Designing a minibinder for an ABM domain-containing protein

The binder covers a largely helical face of its target, an ABM domain-containing protein from Pseudonocardiaceae. Hydrophobic side chains from the target's helices and strands fill the middle of this surface, with charged residues and loops around the rim.

Target sequence: MTTTETGVFRVLLEIDIGDTPPSDFFAAWDRMAATAGRAPGILAQSLNAHTRETGRYFVVSEWDTPEDFRAFSAGEAHEELAKALKALGRTVSMTGMRQVRTSPPADPEERP

Starting binder, 76 residues: SLAKIFGFRPKLEGGYPSFLEYFVLAIIEQLLLRRIEEARASGDEERAREAEEALREARSYIERYERAVRERAAAQ

The two are predicted to dock like this:
Amino acid sequence: MTTTETGVFRVLLEIDIGDTPPSDFFAAWDRMAATAGRAPGILAQSLNAHTRETGRYFVVSEWDTPEDFRAFSAGEAHEELAKALKALGRTVSMTGMRQVRTSPPADPEERP
Amino acid sequence: SLAKIFGFRPKLEGGYPSFLEYFVLAIIEQLLLRRIEEARASGDEERAREAEEALREARSYIERYERAVRERAAAQ
């Protein structure tokens, strides 16, 4: 069986929201997350704030296959989008990743 | 328009935005709602009208993307 050779495909989306109020951004993320939650192959998604830099956020999503994400993403990033966001004082980047190793937490008795 | 207010013009390859364009449009929708509220509170009817037009435009692109996702899910 050992099907671990087909690791989870993850996408990391980094975004700086500039002067966008966080509540507006959270509402936008909620809409996107509801849509992504219906996409074939979606496994998990989360919105994460940078611990030190205000306005900097990370979306992590997990997918059965990179093909499922590609179908959801409509296939490409666009240079015009990056320009438009930068003109508004915002940035976005997106990176795909395949899990190649994982480690469960140690048993409680093994931790100091 | 979205181009006038935000300098944003989605490519719409395949008749709908990409995921990144969609996520940005969802943010823009929220910014436009706030802009409309502020314009109405200040009595600036022209600013409100421009933002409302841009909002309709943004929502049309958002719905195209969401429909594409629903259609793909239904085909599975």

All structures and outcomes here are computed, so statements about binding rest on how predicted interfaces score and not on measurement. Each step mutates the incumbent, the best design so far, and is compared with it. Mutations are always in the binder.

Step 1. What does Leu31Val do in the binder's second helix? Result: The calculation sees essentially no change, and the incumbent stays. Leucine only grazes target Thr20, Pro21 and Asp24, and valine just brushes Asp24, so there seems little to lose.

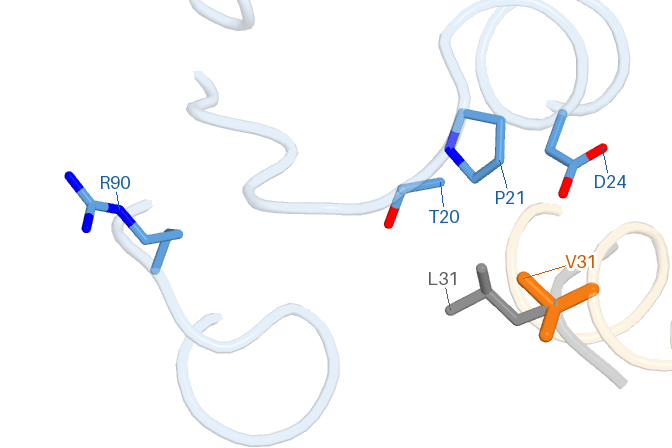
Leu31Val near target Thr20, Pro21 and Asp24, with the old side chain gray, the new one orange and target residues blue. Here and below, any dashes link polar atoms that lie close in one sampled model; some don't hold up in repeat predictions, and the text doesn't count them.

Step 2. How does Tyr16Arg fare in a binder loop? Result: It is computed to be favorable and is carried forward. Arginine keeps tyrosine's contact with target Ala74 and adds a hydrogen bond to the backbone of target Ala71. A long, flexible donor may suit this exposed backbone.

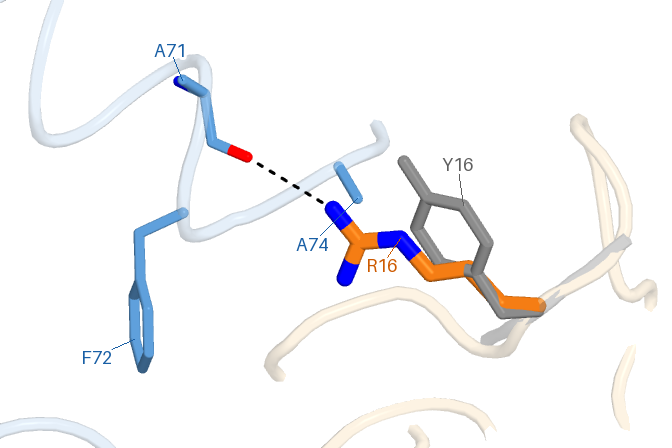
Tyr16Arg beside target Ala71, Phe72 and Ala74.

Step 3. What follows from Leu20Met, Phe23Leu and Arg72Gly together? Result: The modelled interface deteriorates sharply. Position 20 trades target Met94 for Leu81 and Val92. Leu23 holds target Met32 and reaches Val92, but loses the ring's contacts with Leu13, Phe25 and Trp29. Gly72 gives up target Pro40, Ala71 and a salt bridge to Asp68. No single mutation can be blamed.

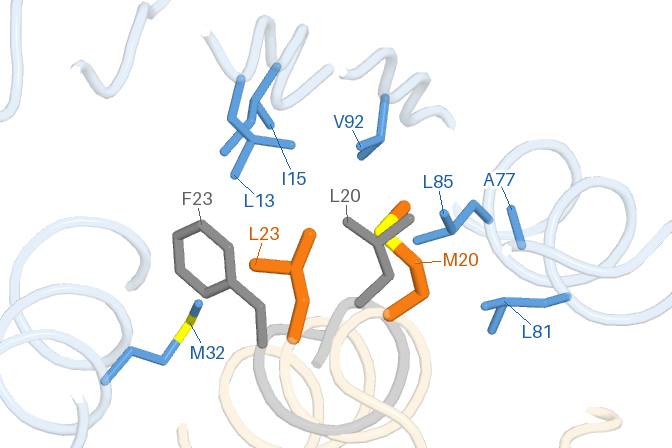
Phe23Leu and Leu20Met among target Leu13, Met32, Leu81 and Val92.

Step 4. How does the second helix respond to Ala26Gln? Result: The variant is predicted to bind far more weakly. Alanine sits against target Ala28, whereas glutamine lies against Arg31, and binder Phe19, Phe23 and Ile27 also lose contacts. A small side chain probably lets the helices nestle together.

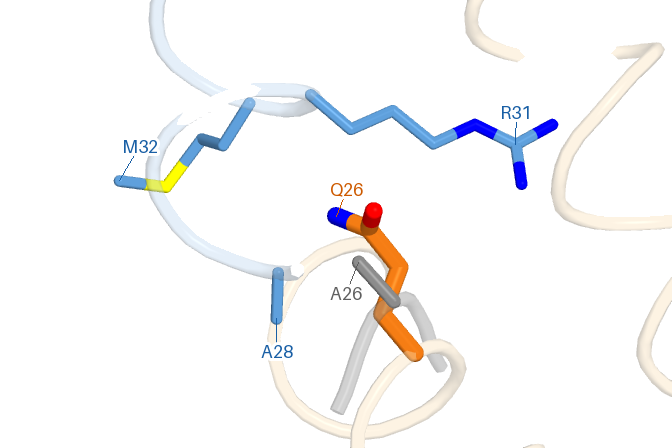
Ala26Gln with target Ala28, Arg31 and Met32.

Step 5. What about Arg16Gln, Glu66Asn and Arg72Ser? Result: The combination is strongly disfavored by the calculation, which cannot place the binder reliably. The original side chains supply hydrogen bonds to target Ala71 and Thr35 and salt bridges to Arg31 and Asp68. Removing those charges may matter, but the new contacts are unknown.

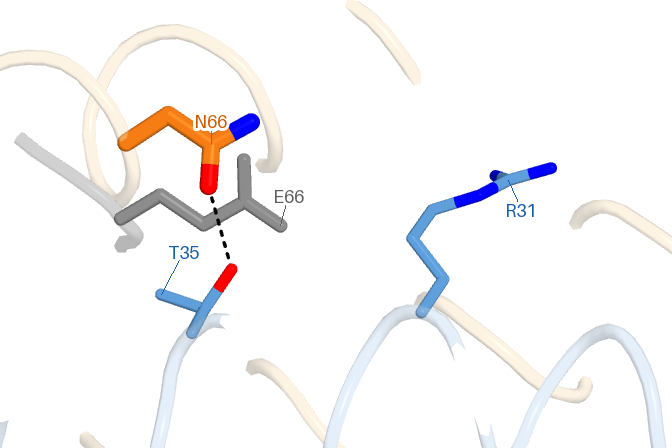
Glu66Asn near target Arg31 and Thr35.

Step 6. Does Gln76Arg matter at the binder's C-terminus? Result: Predicted binding is about the same, and the incumbent stands. Both side chains rest on target Pro40. Binder Arg72 loses its salt bridge to target Asp68, with no evident net cost.

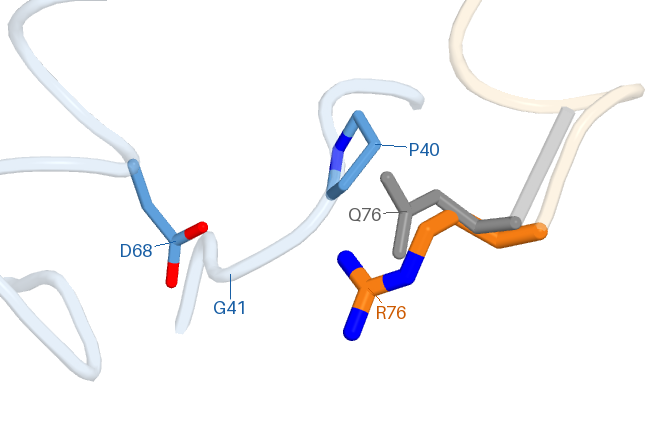
Gln76Arg near target Pro40, Gly41 and Asp68.

Step 7. What does Val24Leu do in the second helix? Result: The modelled interface improves, making this the incumbent. Valine reaches only target Leu85, while leucine also meets Leu81 and Leu88. The longer hydrocarbon side chain appears to fill this greasy patch better.

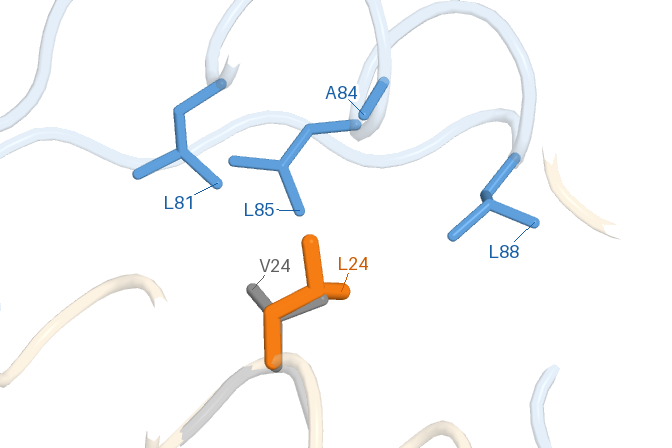
Val24Leu facing target Leu81, Leu85 and Leu88.

Step 8. And Leu24Arg at the same position? Result: This is computed to be very unfavorable. Arginine retains target Leu88 but loses Leu81 and Leu85, and binder Phe8 also leaves that helix. Length alone seems insufficient, since a charge is poorly accommodated among leucines.

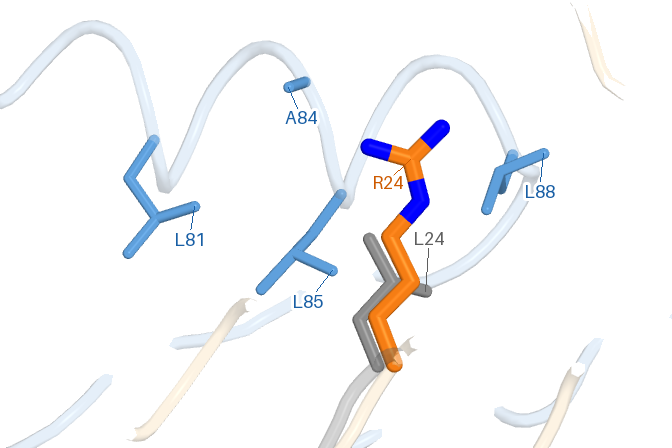
Leu24Arg facing target Leu81, Ala84, Leu85 and Leu88.

Step 9. How do Phe6Tyr, Glu21Asp and Tyr65Val fare together? Result: Much weaker binding is predicted. Tyr6 keeps target Leu88. Asp21 gains hydrogen bonds to target His78, where glutamate merely skimmed Leu81. Val65, however, loses target Thr35 and Phe72, including a hydrogen bond to the latter's backbone. That loss is a plausible cause, though it is not isolated.

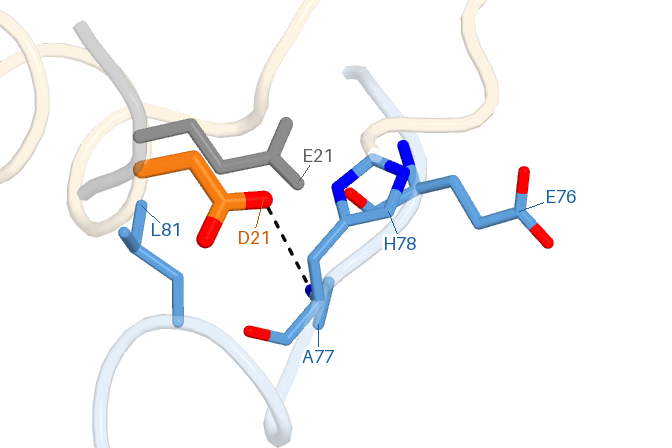
Glu21Asp beside target Ala77, His78 and Leu81.

Step 10. What is the effect of Phe19Leu in the second helix? Result: The calculation disfavors it. Leucine keeps target Phe72 and Ser73 and finds Phe69, but loses Met32, Met94 and the backbone hydrogen bond to Ser73. The larger ring probably spans this hydrophobic hollow better.

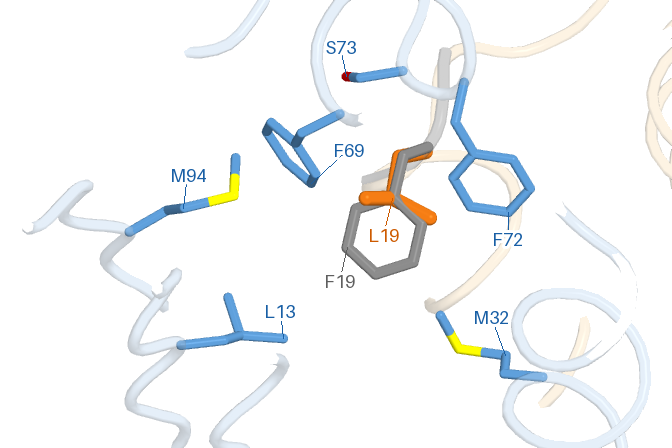
Phe19Leu among target Met32, Phe69, Phe72, Ser73 and Met94.

Step 11. What does Arg34Ser do further along that helix? Result: The binder is predicted to bind more weakly. Arginine lies against target Pro21 and forms a salt bridge with Asp24, which serine hardly reaches. Both length and charge seem useful here.

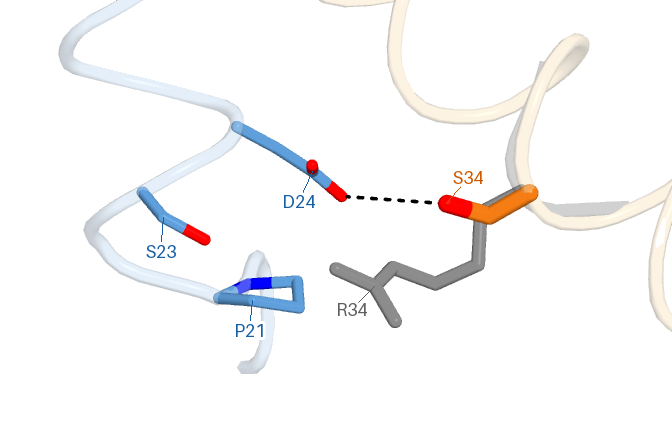
Arg34Ser near target Pro21, Ser23 and Asp24.

Step 12. What comes of Lys11Phe, Arg16Lys and Glu66Asn? Result: The set is computed to be highly unfavorable, with no dependable binding geometry. In the incumbent, these positions engage target His78, Ala71, and Arg31 with Thr35, respectively. Glu66Asn also appears in step 5, which makes it suspect without proving it responsible.

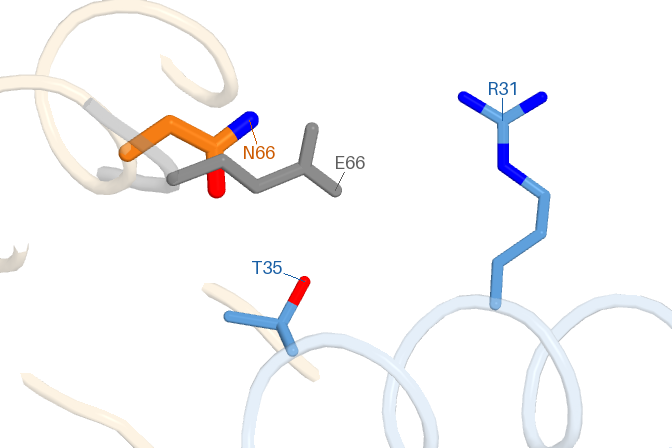
Glu66Asn with target Arg31 and Thr35.

Step 13. How does the C-terminus take Gln76Met? Result: The modelled interface is effectively unchanged, and the mutation is not kept. Methionine touches target Pro40 as glutamine and arginine do, suggesting that this contact cares little about polarity.

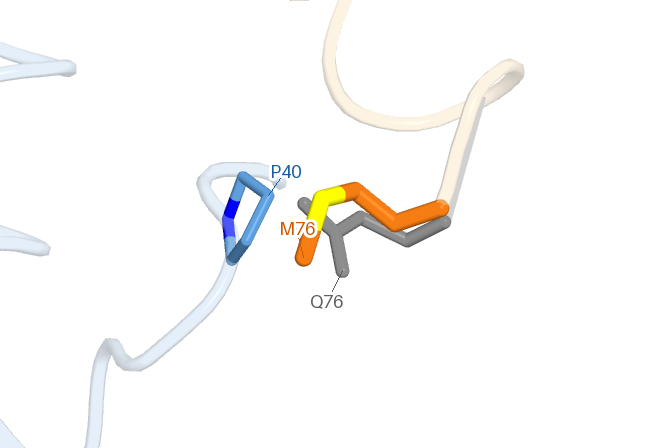
Gln76Met beside target Pro40.

Step 14. What happens with Arg9Ile, Gln30Asn and Ala73Gly? Result: The modelled interface deteriorates markedly. Ile9 loses a faint contact with target Glu80, Asn30 keeps target Asp24 but loses Ala27, and Gly73 still skims target Pro40 but not Arg38. Binder Phe23 also slips off target Met32. These modest changes do not clearly explain so large a drop.

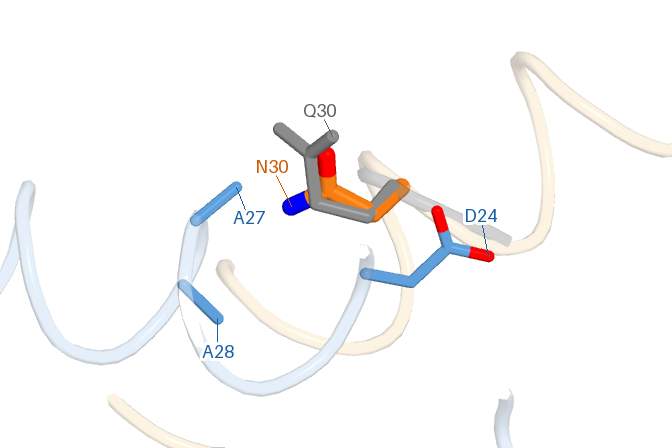
Gln30Asn near target Asp24, Ala27 and Ala28.

Step 15. What does Tyr65Trp do in the third helix? Result: Predicted binding is far weaker. Tryptophan still meets target Thr35 and Phe72, but the hydrogen bond to the Phe72 backbone disappears, and binder Tyr22 loses its packing against Thr35. Tyrosine's shape and hydroxyl both appear to matter, consistent with step 9.

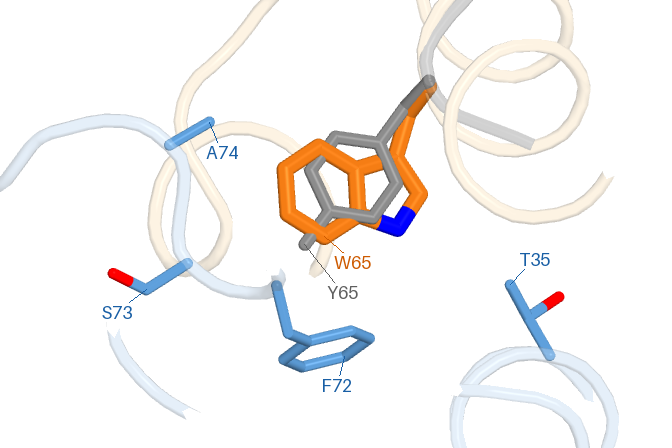
Tyr65Trp beside target Thr35, Phe72 and Ser73.

Step 16. How do Ile5Phe, Leu12Phe and Glu37Arg perform? Result: The trio is favored by the calculation and becomes the incumbent. Positions 5 and 37 make no lasting target contact before or after. Phe12, unlike leucine, reaches target His78, while binder Lys11 leaves it and binder Glu21 gains a hydrogen bond to its backbone. This rearrangement may help, but credit belongs to the set.

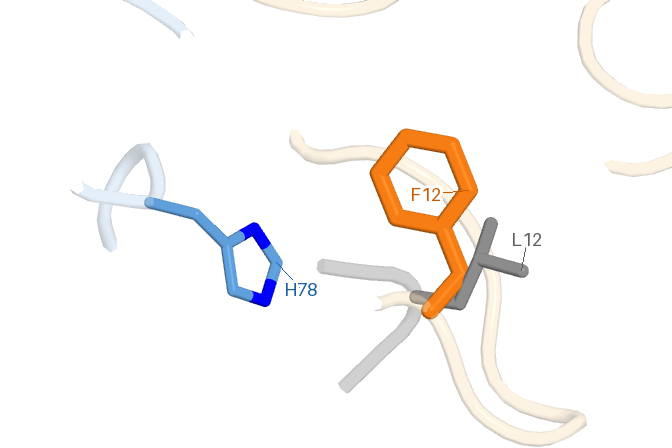
Leu12Phe beside target His78.

Step 17. What about Val69Tyr in the third helix? Result: It is computed to be strongly unfavorable. Tyrosine keeps target Thr35 and Phe72 but loses valine's contact with Ala39. Further away, binder Phe12 and Glu21 lose contacts with target His78, so the bulky ring may shift the whole binder.

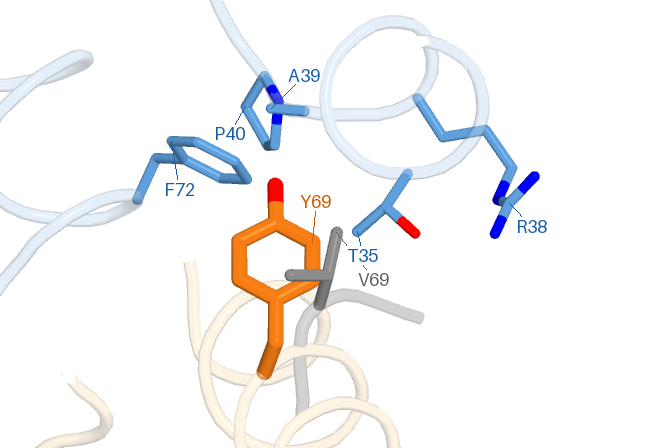
Val69Tyr among target Thr35, Ala39 and Phe72.

Step 18. What do Phe23Ile, Ile27Val and Glu66Gln do together? Result: The calculation heavily disfavors them and leaves the binder's placement uncertain. The first two shrink side chains that meet target Phe25 and its hydrophobic neighbors, and the third removes the charge that pairs with target Arg31. Their effects cannot be separated.

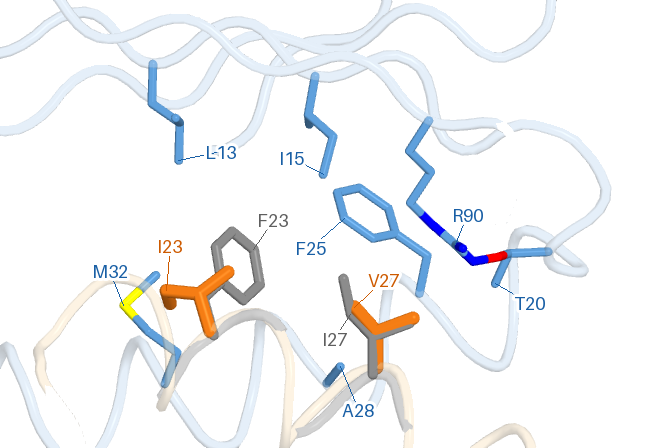
Phe23Ile and Ile27Val, laid onto the earlier design's pose, near target Leu13, Phe25, Ala28 and Met32.

Step 19. How does Arg9Trp fare in a binder loop? Result: Predicted binding hardly moves, so the incumbent remains. Arginine grazes target Glu80, whereas tryptophan rests on Ala84, and binder Pro10 gains target His78. These added rim contacts bring no clear benefit.

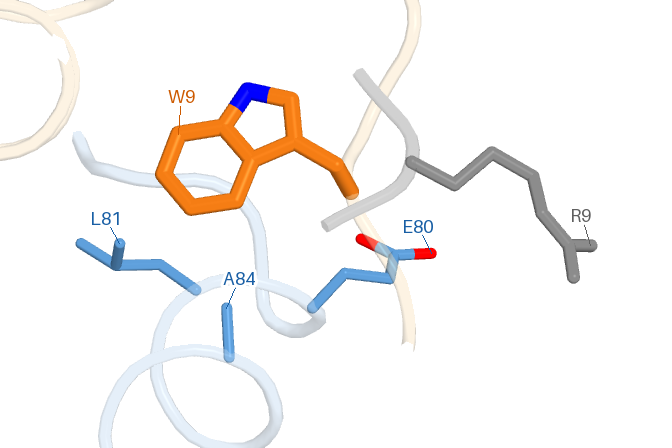
Arg9Trp near target Glu80, Leu81 and Ala84.

The best design is that of step 16, carrying Ile5Phe, Leu12Phe, Tyr16Arg, Val24Leu and Glu37Arg. Its interface is confidently modelled, and it is predicted to bind far more tightly than the start.

Final binder: SLAKFFGFRPKFEGGRPSFLEYFLLAIIEQLLLRRIREARASGDEERAREAEEALREARSYIERYERAVRERAAAQ

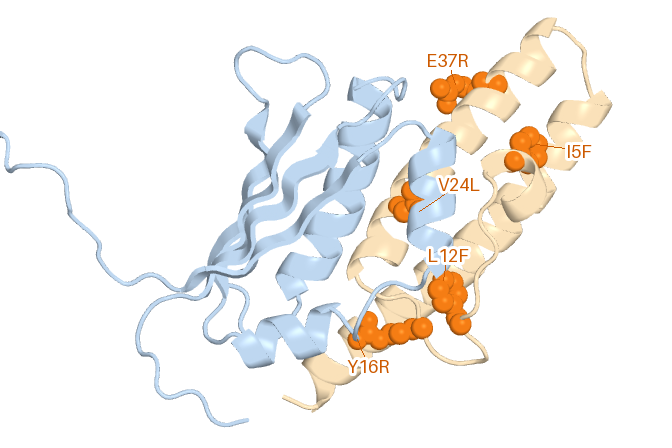
The final complex, target pale blue and binder pale orange, with side chains that differ from the start as orange spheres.

The predictions favor a hydrophobic center on the binder's second helix: Phe19 spanning target Met32, Phe72 and Met94, Leu24 against target Leu81 and Leu85, and a small Ala26 opposite target Ala28. On the third helix, they favor Tyr65 hydrogen bonding to the backbone of target Phe72, with a compact Val69 nearby. At the rim, they favor Arg34 paired with target Asp24, and arginine over tyrosine at binder position 16, although its hydrogen bond does not persist in the final model.

Binder Phe23 among the target's hydrophobic residues, Glu66 paired with target Arg31, and Phe12 on target His78 also look worth keeping, though none is tested alone. Binder positions 9, 31 and 76 tolerate the single mutations tried. The predictions argue against charge at position 24, added bulk at 26 or 69, shorter side chains at 19 or 34, and replacing Tyr65.